# Side-chain swaps in a minibinder against ATP synthase subunit delta

The target was ATP synthase subunit delta from a Prevotellaceae bacterium, possibly a single domain of it.

Target sequence: MNTGIVAARYAKALLYFATQNGEAELVYAEMQQLDRNFRELQALRNIPNNPILDNAQKNAIITEAARLNDDSEVSNSTKRFIQLVVSKGRAEMFPFMATSFLNAYEHQHHLTRAYLTTAEAVAPEIRERMLKLIRKRTGNTVQLHVQTAPELKAGFILTYDDYRVDASLQGQLRQLRRNWN

Starting binder sequence: MKLSNKEEFIAFLEELGLGDQAEEIYEKAERNPWYPYPDAPSSDDEENLSPRARKVLRFIRRILGE

Structure prediction before any mutation:
Amino acid sequence: MNTGIVAARYAKALLYFATQNGEAELVYAEMQQLDRNFRELQALRNIPNNPILDNAQKNAIITEAARLNDDSEVSNSTKRFIQLVVSKGRAEMFPFMATSFLNAYEHQHHLTRAYLTTAEAVAPEIRERMLKLIRKRTGNTVQLHVQTAPELKAGFILTYDDYRVDASLQGQLRQLRRNWN
Amino acid sequence: MKLSNKEEFIAFLEELGLGDQAEEIYEKAERNPWYPYPDAPSSDDEENLSPRARKVLRFIRRILGE
Repeated sequence: MNTGIVAARYAKALLYFATQNGEAELVYAEMQQLDRNFRELQALRNIPNNPILDNAQKNAIITEAARLNDDSEVSNSTKRFIQLVVSKGRAEMFPFMATSFLNAYEHQHHLTRAYLTTAEAVAPEIRERMLKLIRKRTGNTVQLHVQTAPELKAGFILTYDDYRVDASLQGQLRQLRRNWN
Repeated sequence: MKLSNKEEFIAFLEELGLGDQAEEIYEKAERNPWYPYPDAPSSDDEENLSPRARKVLRFIRRILGE
């Protein structure tokens, strides 16, 4: 079976279910958190296929990975979905389902996730100019995530949709090192 | 009783209360050219984890008895 289309179908199911329950935006945030945790943690990536864990343990771990912060409960839509997927023996598909959900939600809502990484903190005026630029280029609502990384030395890296612009000094230095070897 | 992949999926949708929309959901899903986390770290070092990821790692370790 092609995992990509199967995961996309389950992700679409979650989108319809969350929308029906009035929780689509909340579930979107929870799937972003789950996707980040799967990306960061080898231990979490190993959970779906762990033969020692029972379904209740898998439910608890994956639900905790979807939690937005220590003081919030995971939404009823996400909890029900996790419980059902695990009970049907499909937990191994969760990384694909989370990513597919994000893509389906963003497509439906004309939303672009954008990441701006700079060497120094960004003034609010610069942030707003970047938002306007990305909105103009995409025609979408933009979620701009701004972060600092002093290792860039100067400049920025901008990523949105399938575009990546590396206008950093670190990037230029990497290019020069590659050319010297 | 064995069900086809489509029948299994439709039964799943019925448990979510989505039976009336099952064919629409099945047909409108688009294949995502997705591949697993190509830049994912191969080990877990707490110093390099976000605060939420660190708590998730500790939660996992408690369940595994580590």

Nothing here was measured: every structure and every effect on binding is a computed prediction.

## Step 1: N to L at position 5, A to P at position 40, S to E at position 42

Given these three swaps, the model expected improved binding. In the binder's long loop, P40 rested against target Q42, whereas alanine had only grazed R39 and R45. Binder E42 lost the serine's backbone hydrogen bond to Q42, and L5, like the asparagine, hardly reached target R90. Proline may have stiffened the loop, but no swap could be credited alone. This variant became the parent, the design on which further swaps were made.

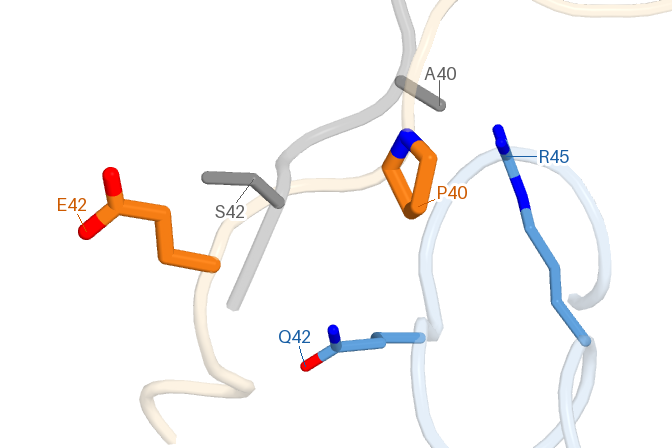
A to P at position 40 and S to E at position 42 near target Q42 and R45, with the old binder overlaid on the new pose, old side chains gray, new ones orange and target residues blue. Only one of the repeated predictions is pictured each time, with dashes for its possible hydrogen bonds; a bond that most other predictions lack is treated as absent in the text.

## Step 2: E to D at position 15, D to W at position 44

Taken together, these swaps appeared to disfavor predicted binding strongly. The variant could not be placed reliably on the target. In the parent, E15 in helix 1 had formed a salt bridge with target K88, while loop residue D44 had hydrogen-bonded to the backbone of target Q42 and A43. A bulky tryptophan probably could not replace that compact carboxylate, though the shorter acid at 15 may have contributed.

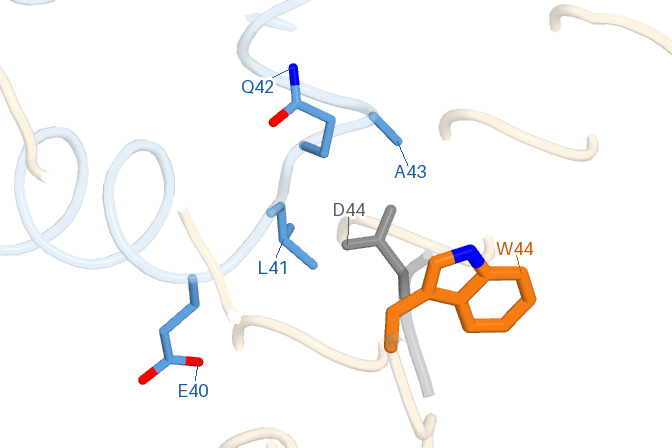
D to W at position 44, with target E40, L41, Q42 and A43.

## Step 3: F to E at position 9, L to K at position 49

With this pair, predicted affinity fell sharply. Binder F9, in helix 1, had nestled against target R9, Y10 and A13, but glutamate found no stable partner. The binder shifted, and its F12 left target Y10 and F81. Since loop residue K49 still touched target L41, the likelier cause was a charge placed on a largely nonpolar patch.

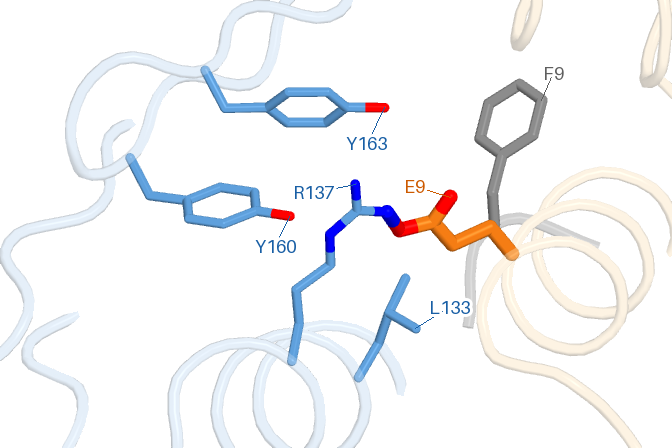
F to E at position 9, with the old binder overlaid on the new pose and target L133, R137, Y160 and Y163 drawn.

## Step 4: F to W at position 9, R to V at position 52

This variant, built from the parent, was predicted to be much the weaker binder. Binder W9 made no lasting contact and the pose moved, suggesting that an aromatic ring was not enough and size mattered too. In helix 3, valine gave up the salt bridges from R52 to target E64 and D70. Either loss could have been responsible.

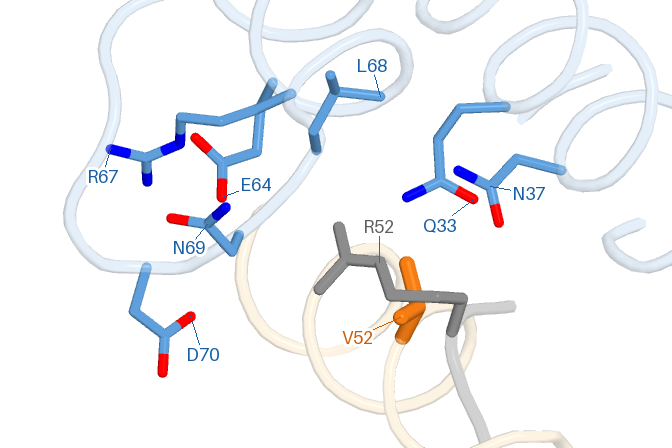
R to V at position 52, with target residues including Q33, E64, R67 and D70.

## Step 5: A to I at position 29, E to D at position 42

As a result of these loop swaps, computed affinity decreased steeply. Binder A29 had sat against target A8 and R9; the larger isoleucine lay against R9 and K12 instead. Binder D42 only brushed target Q42. Elsewhere, binder L18 lost target A13 and L49 lost E40, but these modest changes did not explain so large a drop.

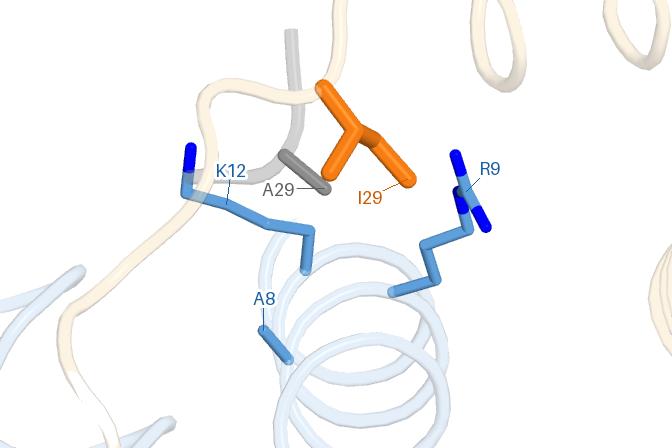
A to I at position 29, with target A8, R9 and K12.

## Step 6: F to K at position 9, P to I at position 40

This pair amounted to a major downgrade in predicted binding. Binder I40 leaned on target R45 in place of Q42, while K9 held no stable contact. As in step 3, the binder shifted, its E8 lost the salt bridge to target R90, and its F12 left Y10 and F81. Opposite charges giving the same pattern suggested that the missing phenyl ring was the problem.

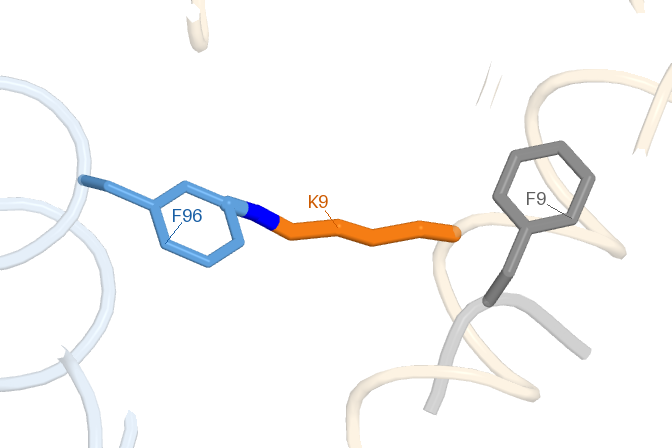
F to K at position 9, with the old binder overlaid on the new pose and target F96 drawn.

## Step 7: Q to K at position 21, I to N at position 25, R to L at position 52

Given this trio, the model expected greatly diminished binding. No trustworthy pose emerged. Binder Q21 and I25 had both rested on target Y16, with I25, in helix 2, also covering K12. Asparagine offered less nonpolar surface there, and leucine could not reproduce the salt bridges of binder R52. Their separate costs remained unknown.

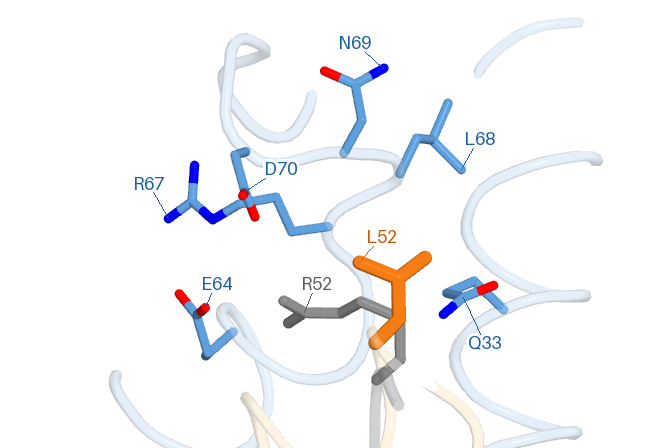
R to L at position 52, with target residues including E64, R67 and D70.

## Step 8: A to E at position 29, P to A at position 40

Taken as a pair, these swaps appeared to favor binding in the model. Binder E29 traded alanine's packing for a salt bridge with target K12, a partner isoleucine could only lean on in step 5. Binder Y35 and P36 also gained contact with target F96 and P95, respectively. Restoring A40 gave up the packing on target Q42, so the proline was evidently dispensable here. The new charge pairing was a plausible, though not isolated, source of the gain. This variant became the parent.

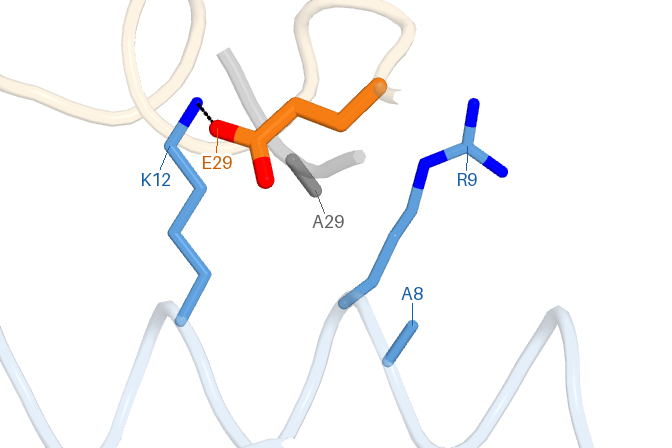
A to E at position 29, with target A8, R9 and K12.

## Step 9: E to S at position 8, P to W at position 41, V to I at position 56

With these swaps, modelled affinity fell a long way. Binder S8 lost the glutamate's salt bridge to target R90. In helix 3, I56 kept target L41 and A65 but exchanged E64 for N37. Loop residue W41 added packing on target E40 and a backbone hydrogen bond with R39, a reminder that new contacts need not mean a better design.

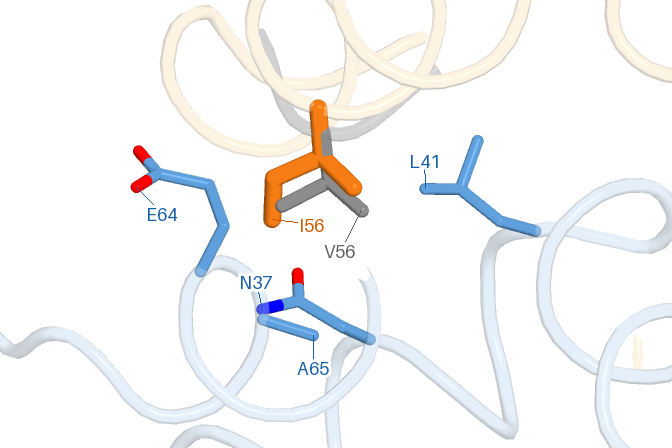
V to I at position 56, with target N37, L41, E64 and A65.

## Step 10: I to V at position 25, P to F at position 36

Built from the parent, this variant was the weaker binder in the prediction. Binder V25 retained isoleucine's partners, target K12, A13 and Y16. Loop residue P36 had fitted against target P95, F96 and T99, whereas phenylalanine merely skimmed R39. Losing that compact fit seemed the likelier cost.

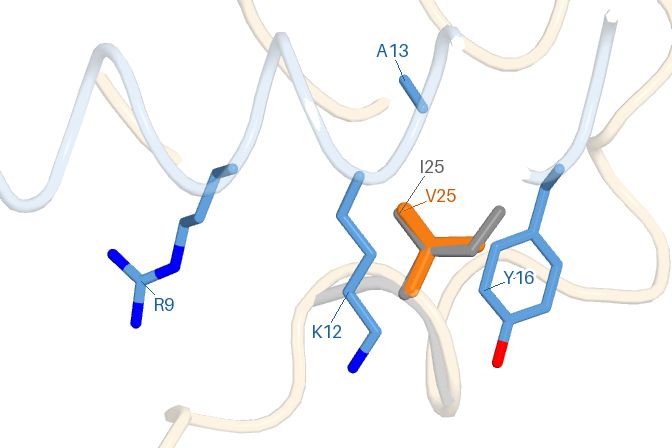
I to V at position 25, with target R9, K12, A13 and Y16.

## Step 11: F to Y at position 9, Y to L at position 35

As a result of these swaps, predicted affinity decreased greatly. Binder Y9 kept phenylalanine's partners and added a hydrogen bond to the backbone of target R9, while L35 still touched target F96. Binder L5, Q21 and E24 lost contacts with target M1, Y16 and K12, respectively. The extra hydroxyl may have nudged the binder, but the contacts did not account for the size of the loss.

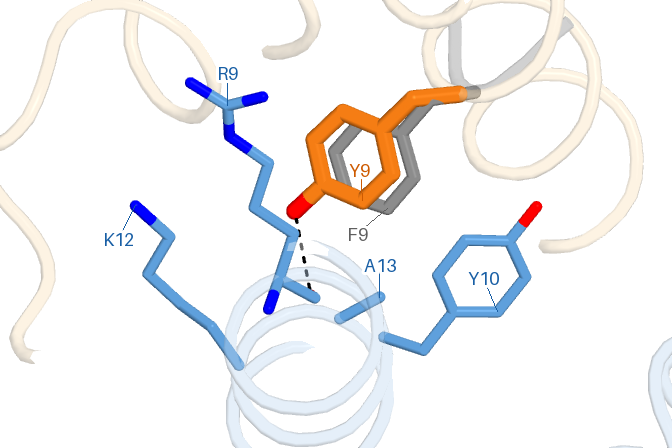
F to Y at position 9, with target R9, Y10, K12 and A13.

## Step 12: L to R at position 49, F to W at position 59

This pair counted as a downgrade to modelled binding. Binder R49 still lay against target L41. In helix 3, W59 kept target A60 and E64 but lost I61, perhaps because the larger ring could not settle as closely. Distant contacts also changed, leaving the cause uncertain.

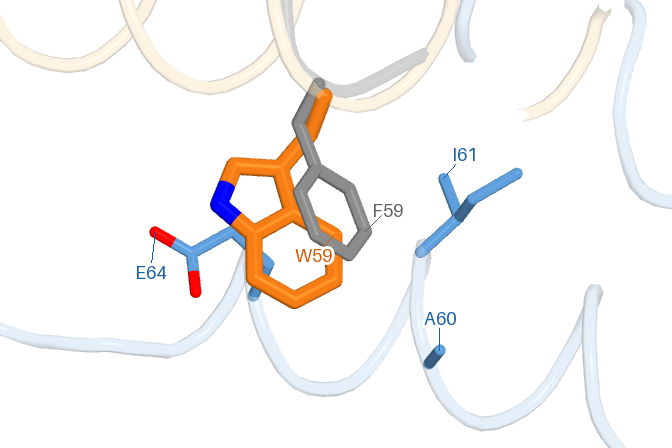
F to W at position 59, with target A60, I61 and E64.

## Step 13: G to Y at position 17, D to T at position 44

Given these loop swaps, the model expected severely diminished binding. Once again, a variant lacking binder D44 had no dependable pose. Threonine is small but uncharged, and may not have sustained the hydrogen bonds to the target backbone. However, binder G17, which scarcely touched target Q20, might have been needed for the turn after helix 1.

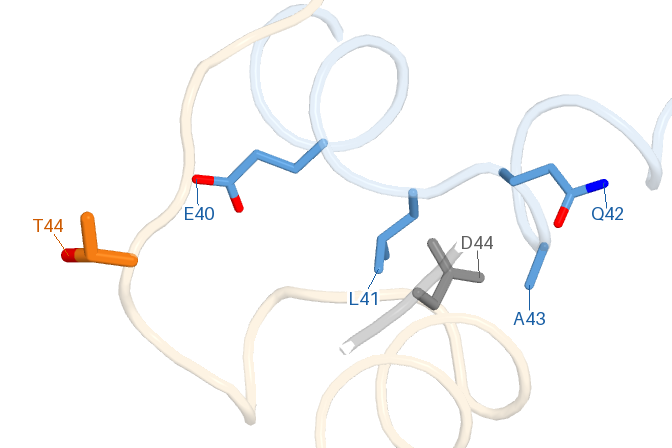
D to T at position 44, with the variant overlaid on the parent's pose beside target E40, L41, Q42 and A43.

## Step 14: L to I at position 13, E to S at position 24

Taken together, these swaps appeared to disfavor predicted binding. Binder I13 touched target A13 just as leucine had. In helix 2, S24 kept the backbone hydrogen bond to target K12 but lost both the hydrogen bond and the packing with Y16. Serine was probably too short to reach that ring.

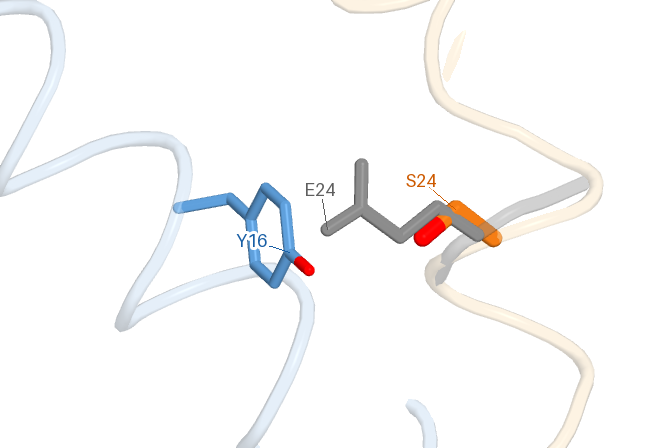
E to S at position 24, with target Y16.

## Step 15: E to D at position 15, P to E at position 36, F to L at position 59

With this trio, computed affinity fell. Binder E36 abandoned proline's patch on the target, and L59 lost target A60. Binder D15 preserved the packing on target L84 and the salt bridge to K88. Its intact contacts suggested, in hindsight, that replacing binder D44 had been the greater problem in step 2.

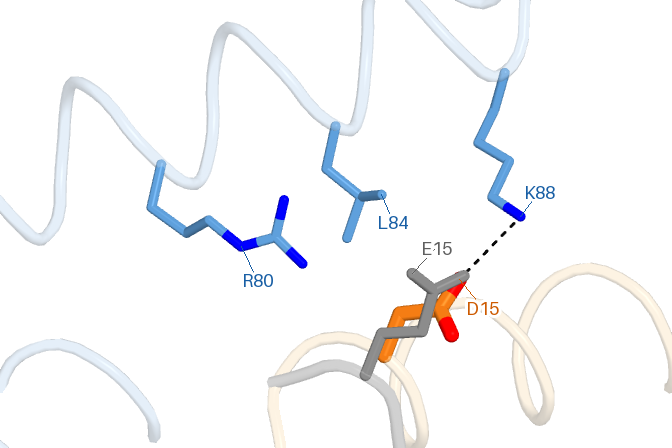
E to D at position 15, with target R80, L84 and K88.

## Step 16: W to H at position 34, P to E at position 38

Built from the parent, this variant was predicted to be the stronger binder, and both swaps were kept. Binder H34 only grazed target F96, as tryptophan had, and neither residue at 38 held a stable contact. The contacts did not explain the gain, although a more polar exposed loop may have helped.

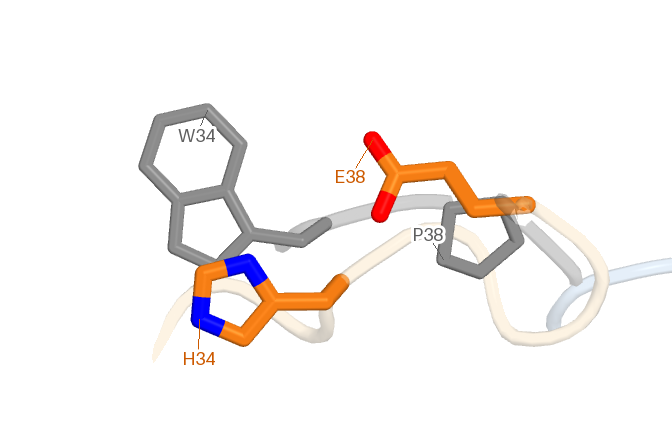
W to H at position 34 and P to E at position 38, with no target residue near enough to draw.

## The final design

The step 16 variant was the best overall, with a confidently modelled interface and far better predicted binding than the start. It carried L5, E29, H34, E38 and E42, with position 40 back to alanine. The salt bridge from binder E29 to target K12 was not evident in this last structure.

Final binder sequence: MKLSLKEEFIAFLEELGLGDQAEEIYEKEERNPHYPYEDAPESDDEENLSPRARKVLRFIRRILGE

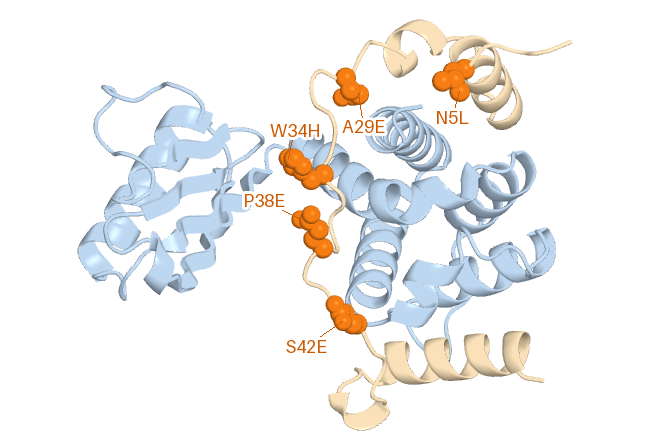
The final complex, with the target pale blue, the binder pale orange and side chains that differ from the start as orange spheres.

## What this target wants from a binder

Because swaps always came in groups, each preference is an inference. The predictions favored phenylalanine at binder position 9, against target R9, Y10 and A13; every variant with a charged or larger residue there fared much worse. Nearby, binder F12 and L16 covered the nonpolar surface around target L84, with acids at 8 and 15 meeting R90 and K88. Target Y16 suited a long glutamate at binder position 24 and a nonpolar residue at 25.

In the long loop, the predictions favored a compact proline at 36, against target P95 and T99, and aspartate at 44, facing the backbone of target Q42 and A43. Polar residues were accommodated at 34 and 38. In helix 3, they favored arginine at 52 for target E64 and D70, and phenylalanine at 59, within a nonpolar face that included binder V56 and the untested I60 and I63.

The changes to avoid, by these predictions, were enlarging well-seated side chains, putting charges on nonpolar patches, and removing the groups that reached the target's charges and backbone.